Student: The target is the nucleoid-associated protein YbaB from Mycobacteriaceae: MISSADDEFNNLGDAEKVKFSQNETAAALSRLDHLLNELDSLRAGVDDPDGLVSLTLGFDGRLLEVRIADAIGNVMTNLQLEKKLNSLFAAGNKGVDEMRGDII

The starting minibinder is: SPTLAEQAIEAIRAAIRALEESRLGPIAQQVEDAPEIRRRLRRAFDLLDEIRRTRTPMSPEEARELRRALRELKDAARAYLDRVRRQ

Backbone model:
Amino acid sequence: MISSADDEFNNLGDAEKVKFSQNETAAALSRLDHLLNELDSLRAGVDDPDGLVSLTLGFDGRLLEVRIADAIGNVMTNLQLEKKLNSLFAAGNKGVDEMRGDII
Amino acid sequence: SPTLAEQAIEAIRAAIRALEESRLGPIAQQVEDAPEIRRRLRRAFDLLDEIRRTRTPMSPEEARELRRALRELKDAARAYLDRVRRQ
Repeated sequence: MISSADDEFNNLGDAEKVKFSQNETAAALSRLDHLLNELDSLRAGVDDPDGLVSLTLGFDGRLLEVRIADAIGNVMTNLQLEKKLNSLFAAGNKGVDEMRGDII
Repeated sequence: SPTLAEQAIEAIRAAIRALEESRLGPIAQQVEDAPEIRRRLRRAFDLLDEIRRTRTPMSPEEARELRRALRELKDAARAYLDRVRRQ
């Protein structure tokens, strides 16, 4: 309901008030369903500048996917890769917070 | 503009008020479990509202709690609609 209008609602008969309640509940259910779908579909992709490593995070920051280039060992050590992954994960979680905040 | 969460909360407030102000609401209480459904709706709403007001950024656990609160609110709203339509 867009209008609060106590006077408008008070002029409704009892059957009309029940129908109004049904309609508002159905609208709320639709909005909640959409919101849950938006959360469950949320994906934050984070790529390193060179395109060698990417992460995908869900609405709660959980790691959904990792991609590492086949030739990564020609470019960096395992310790450098670990640092890069941790840095991307931190940046990704910051992005998830922002995207989730836009939904909620 | 209101967010999707704010729109859902407002619709739920309107639905609860409409049921409470209907003279048919007391009759529904005698034959249905509408008062318990209303309490479920209010508890889920209060949890969602508290989470929204207090948490940015959110931990993983808080984000999952938010999703759980939304689902509980949806389930309660579904239960309410099913009961009212059977009258």

Where do they meet?

Tutor: Mostly along a target helix, where Leu29, Leu32, Leu35 and Leu36 offer a hydrophobic surface bordered by Arg31, Asp33 and Asp40. The target's Phe59 loop and its tail, ending at Ile104, also take part. The binder starts out using mainly helices 1 and 3. All structures and binding outcomes here come from computation, not measurement.

Student: Binder Ile27 has no stable target contact. Is I27L a predicted improvement or a regression?

Tutor: Neither; it performs on par. Leu27 reaches target Asp14 and Val18, apparently adding little. The starting design remains the incumbent, the best so far, on which each variant is built.

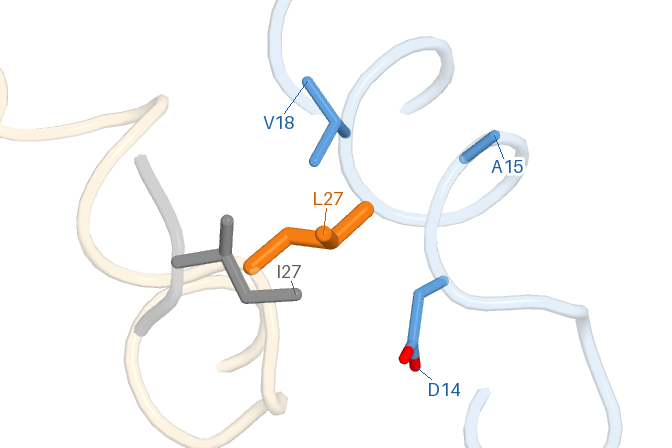
I27L near target Asp14 and Val18, with the old binder overlaid on the new pose, the old side chain gray, the new one orange and target residues blue. Only one of the repeated predictions is pictured each time, with dashes for its possible hydrogen bonds; a bond that most other predictions lack is treated as absent in the text.

Student: Binder Lys74 forms a salt bridge with target Asp33 and lies against Leu29 and Leu36, while binder Tyr80 touches target Thr25. Does K74R+Y80F reduce the hold?

Tutor: No, the predicted hold is unaffected. Arg74 keeps the bridge and meets target Leu32 and Leu36, so either long, positive side chain seems to serve. Phe80 loses its contact.

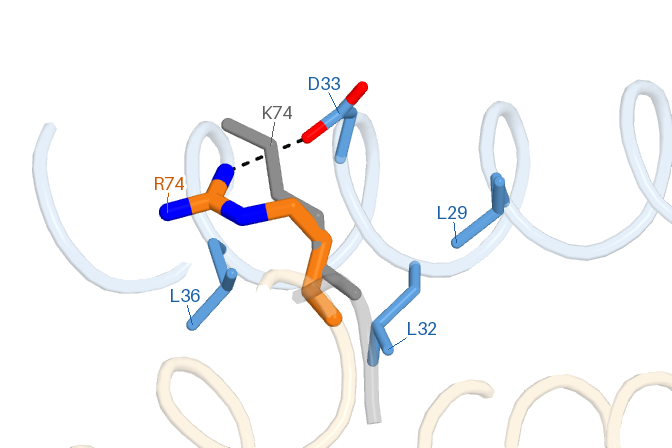
K74R beside target Leu29, Leu32, Asp33 and Leu36.

Student: Binder Arg17 pairs with target Asp6. With R17H, does the binder become less sticky?

Tutor: No, it is modelled as equally sticky. His17 gives up the salt bridge, which may be worth little or be offset by small packing changes elsewhere.

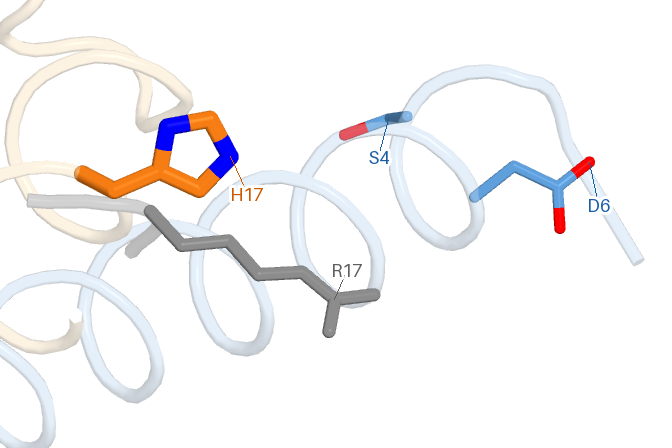
R17H with target Ser4 and Asp6.

Student: Binder Glu10 has no lasting contact, and Pro60 grazes target Asp60. Would you estimate that E10F+P60H improves, impairs or maintains binding?

Tutor: It likely maintains it, by prediction. Phe10 finds no partner, while His60 rests against target Asp60 and Gly61 and hydrogen-bonds to Asn93. Packing lost from binder helix 1 may cancel that gain.

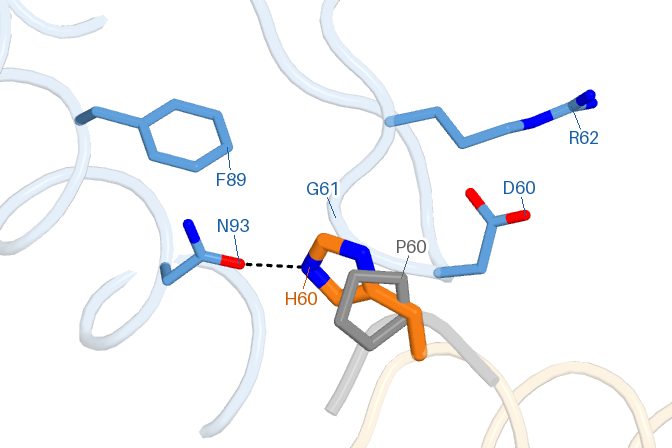
P60H near target Asp60, Gly61 and Asn93.

Student: Binder Arg23 has no regular partner on the target. In what direction, if any, would R23E move binding?

Tutor: Computed binding stays put. Glu23 has no partner either, which probably explains why reversing the charge is tolerated.

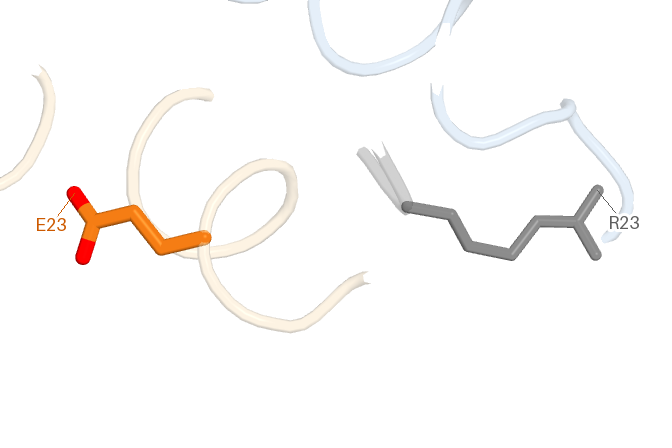
R23E, with the old binder overlaid on the new pose and no target residue close enough to draw.

Student: Binder Leu81 sits against target Gln22, Thr25 and Ala26. Is L81W an improvement or a regression?

Tutor: Neither; the predictions are level. Trp81 covers the same residues, so this small, partly polar patch seems to offer a larger ring nothing extra.

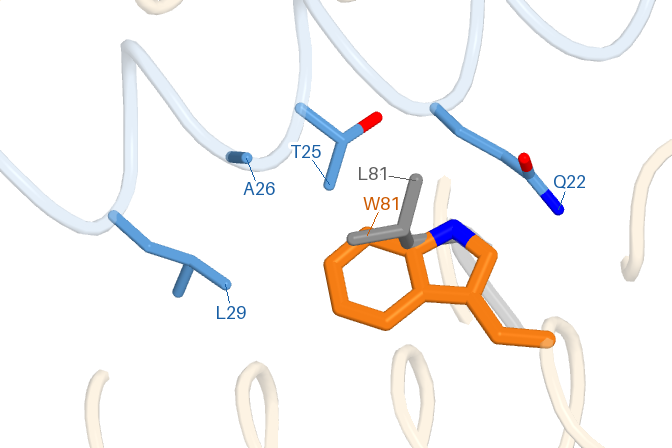
L81W by target Gln22, Thr25 and Ala26, with the old binder overlaid on the new pose.

Student: Back at the binder's unengaged Arg23, does R23Y loosen the hold?

Tutor: No, the expected hold is about the same. Tyr23 reaches target Val18, but that peripheral contact appears to count for little.

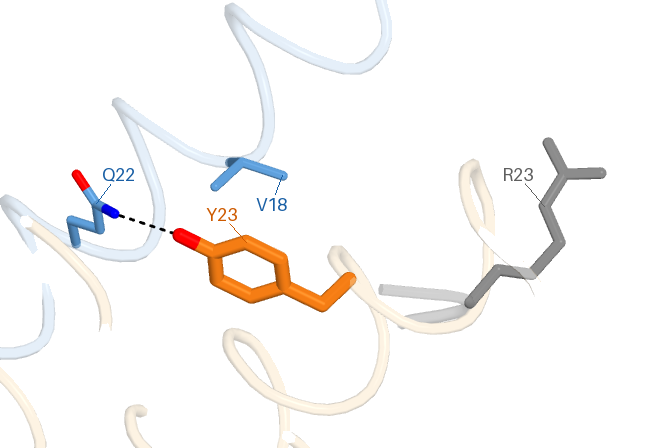
R23Y near target Val18 and Gln22, with the old binder overlaid on the new pose.

Student: Binder Ala15 and Tyr80 touch target Glu24 and Thr25, respectively. Does A15I+Y80H make the binder less sticky?

Tutor: Yes, less sticky in the prediction. Ile15 meets target Ala28, His80 has no stable contact, and the pose shifts, breaking binder Gln7's hydrogen bond to target Arg31. The branched isoleucine may be too bulky there, though its effect isn't isolated.

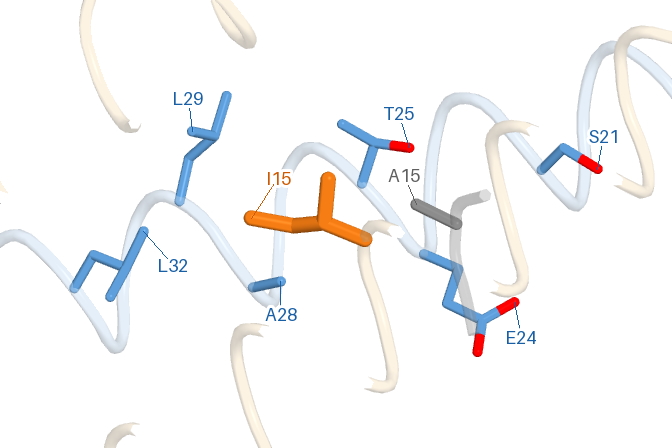
A15I among target Glu24, Thr25 and Ala28.

Student: Binder Leu24 makes no consistent contact, and Arg85 only brushes target Gln22 and Ala26. What is your estimate for L24K+R85P?

Tutor: It likely improves binding, according to the prediction, and becomes the incumbent. Neither new residue steadily touches the target, so their contacts don't explain it. The pose shifts and brings in binder helix 2: Gln30 meets target Val18, Val31 meets target Asp14, and Arg38 pairs with target Asp6. Binder Thr3 lets go of target Ile104.

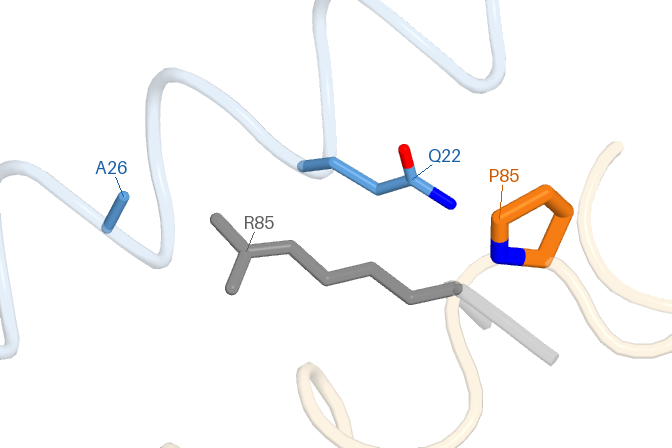
R85P with target Gln22 and Ala26.

Student: In this pose, binder Arg52 leans on target Ile104 and hydrogen-bonds to its backbone. Which way would R52F move binding?

Tutor: Downward, as computed. Phe52 nestles against target Leu35, Leu39, Arg100 and Ile104, but its ring cannot make that hydrogen bond. The tail's backbone seems to prefer a polar partner to extra hydrophobic packing.

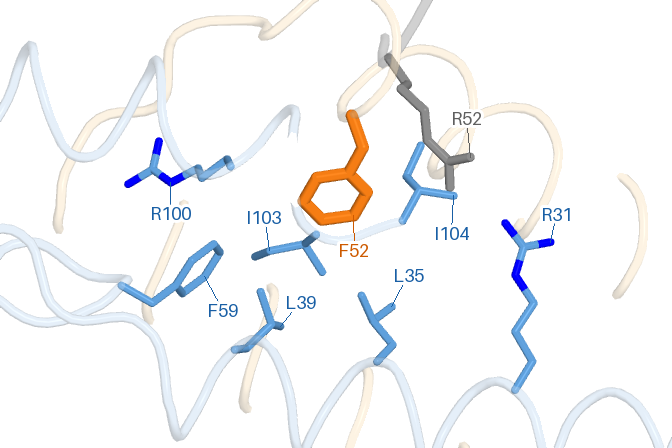
R52F amid target Leu35, Leu39, Arg100 and Ile104.

Student: Binder Leu70 contacts target Leu32, Leu35 and Leu36, and binder Leu73 also meets target Leu32. Is L70P+L73K an improvement or a regression?

Tutor: A large predicted regression. No reliable pose emerges, so the new contacts are unknown. Proline probably disrupts helix 3, and lysine would put a charge against a hydrophobic patch; either or both could be responsible.

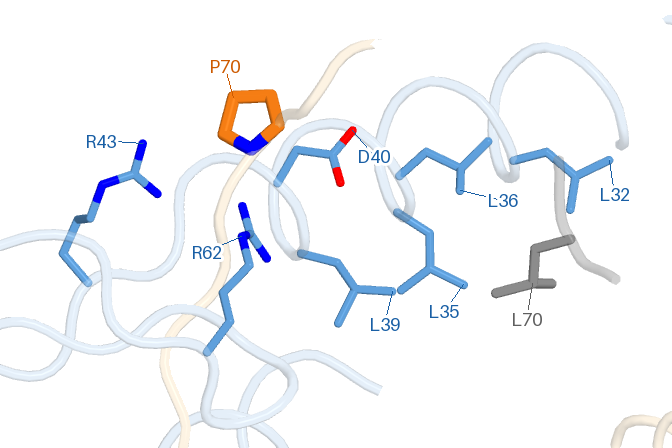
L70P, with the variant overlaid on the earlier pose, near target Leu32, Leu35 and Leu36.

Student: Binder Arg55 skims target Asp102, and binder Ala63 rests on target Phe59 and Arg100. Does R55E+A63S reduce the hold?

Tutor: Yes, the modelled hold is reduced, even though Ser63 adds a hydrogen bond to target Arg100. Glu55 has no lasting contact. It may be repelled by target Asp102, or serine may suit target Phe59 less well than alanine does.

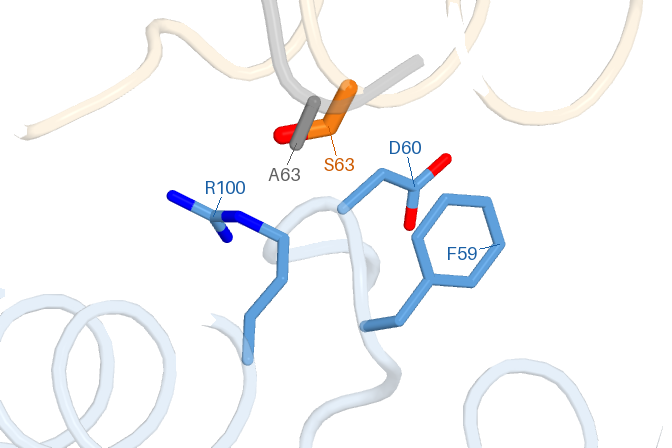
A63S beside target Phe59, Asp60 and Arg100.

Student: Binder Arg38 forms salt bridges with target Asp6 and Glu24, and binder Ala63 still touches target Phe59 and Arg100. Is R38N+A63D less sticky?

Tutor: Yes, it is predicted to be far less sticky. Asn38 touches target Glu24 but loses the bridges. Asp63 pairs with target Arg100 yet leaves Phe59, and binder Arg64 loses its bridge to target Asp60. Both substitutions make the binder more negative near acidic target residues, which plausibly hurts.

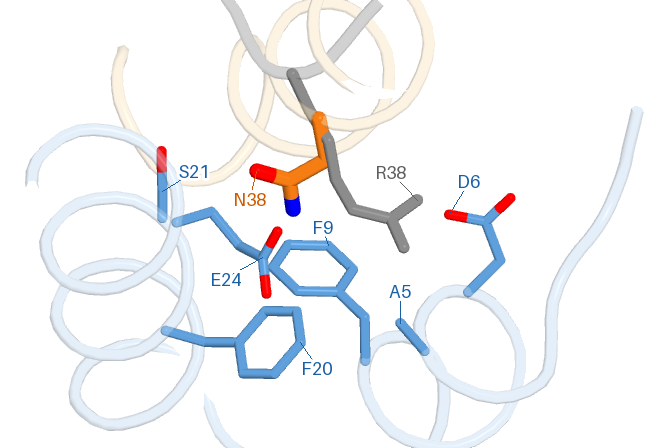
R38N near target Asp6, Phe9 and Glu24.

Student: Binder Arg52 still holds target Ile104 by packing and a backbone hydrogen bond. Would R52H improve, impair or maintain binding?

Tutor: It is expected to improve it, and R52H joins L24K+R85P in the incumbent. His52 hydrogen-bonds to the backbone of target Gly101 and lies against Asp102 and Ile104. Binder Leu48 and Leu66 now reach target Ile104 too, so a shorter polar side chain may let the tail settle closer.

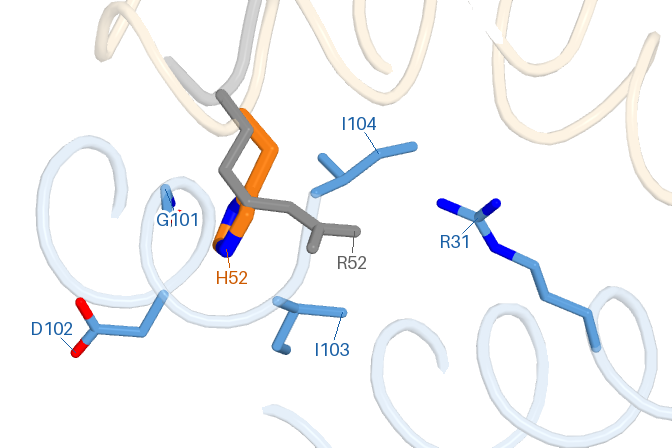
R52H with target Gly101, Asp102 and Ile104.

Student: Binder Asp49 pairs with target Arg31, and binder Lys74 with target Asp33 while lying across Leu29, Leu32 and Leu36. In what direction would D49Q+K74V move binding?

Tutor: Downward, in the prediction. Val74 still touches those leucines, but Gln49 disengages and neither salt bridge survives. The charge pairs probably matter, though their shares can't be separated.

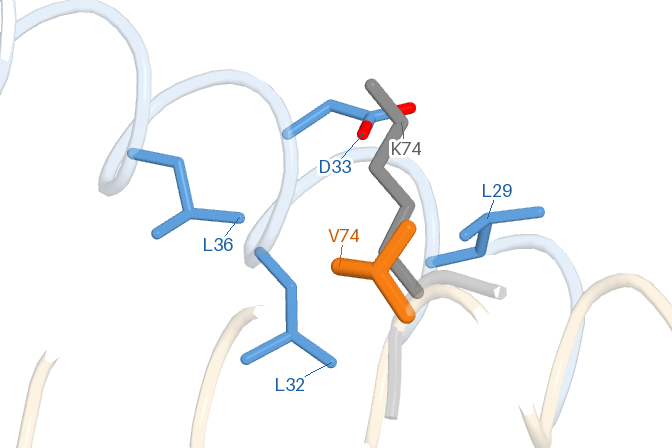
K74V against target Leu29, Leu32, Asp33 and Leu36.

Student: Binder His52 bonds to the backbone of target Gly101 and touches Asp102 and Ile104. Is H52K an improvement or a regression?

Tutor: Neither; it is computed to be on par, so histidine stays. Lys52 bonds to the backbone of target Asp102 and contacts Ile103 and Ile104. That fits a preference for a hydrogen-bond donor less bulky than arginine.

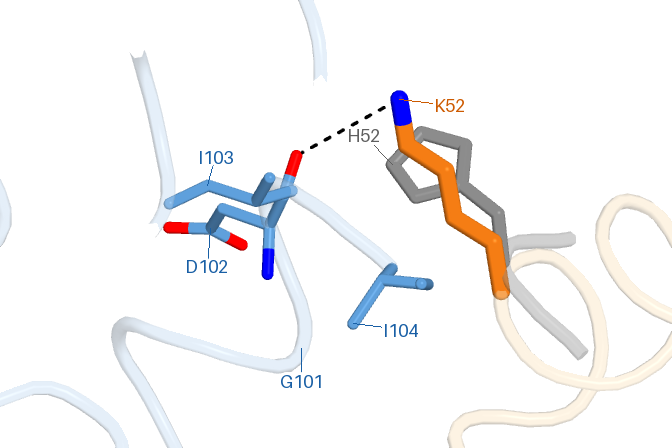
H52K along target Gly101, Asp102, Ile103 and Ile104.

Student: Binder Pro85 has no persistent contact. Does reverting it with P85R weaken the hold?

Tutor: No, the predicted hold is unaffected, and the incumbent stands. Arg85 merely grazes target Gln22, Asn23 and Ala26. Proline seems dispensable here, which hints that L24K drives the earlier gain, although His52 is now present too.

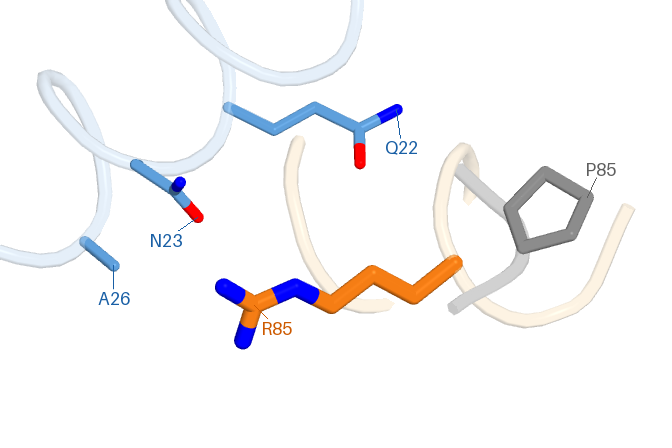
P85R near target Gln22, Asn23 and Ala26.

Student: Binder His52 engages target Gly101, Asp102 and Ile104, while binder Pro57 has no settled contact. Does H52K+P57E make the binder less sticky?

Tutor: No, equally sticky as modelled. Lys52 again bonds to the backbone of target Asp102, and Glu57 finds no partner, which is probably why its charge is tolerated.

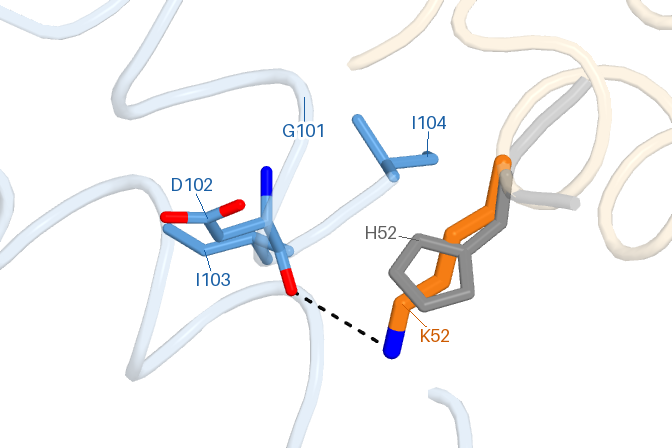
H52K beside target Asp102, Ile103 and Ile104.

Student: Which design is best overall?

Tutor: The one carrying L24K+R52H+R85P. It is predicted to bind far better than the start, with a confidently modelled interface. Its sequence is: SPTLAEQAIEAIRAAIRALEESRKGPIAQQVEDAPEIRRRLRRAFDLLDEIHRTRTPMSPEEARELRRALRELKDAARAYLDRVPRQ

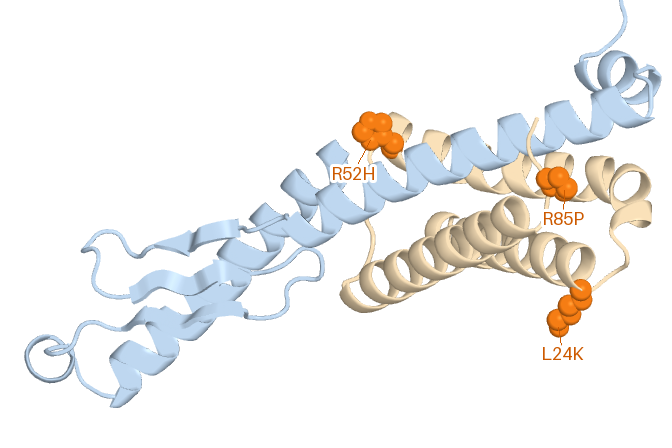
The final complex, with the target pale blue, the binder pale orange and side chains that differ from the start as orange spheres.

Student: So what does this target want from a binder?

Tutor: The predictions favor a hydrophobic center edged with complementary charges, presented by helices 2 and 3. Binder Phe45, Leu70 and Leu73 gather around target Leu32. Around them, binder Arg38 and Arg42 pair with target Asp6, Lys74 and Arg78 with target Asp33, Arg67 with target Asp40, Arg64 with target Asp60, and Asp49 with target Arg31.

At the target's tail, they favor histidine or lysine at binder position 52 to hydrogen-bond with the backbone, with binder Leu48 and Leu66 against target Ile104. Binder Lys24 is worth keeping, though any benefit appears indirect, whereas extra contacts at the rim bring no clear gain.

They disfavor phenylalanine at binder position 52. Judging only from paired substitutions, they also argue against stripping the charges at 38, 49 and 74, reversing the charge at 55, making Ala63 polar, and putting proline or a charge in place of Leu70 and Leu73.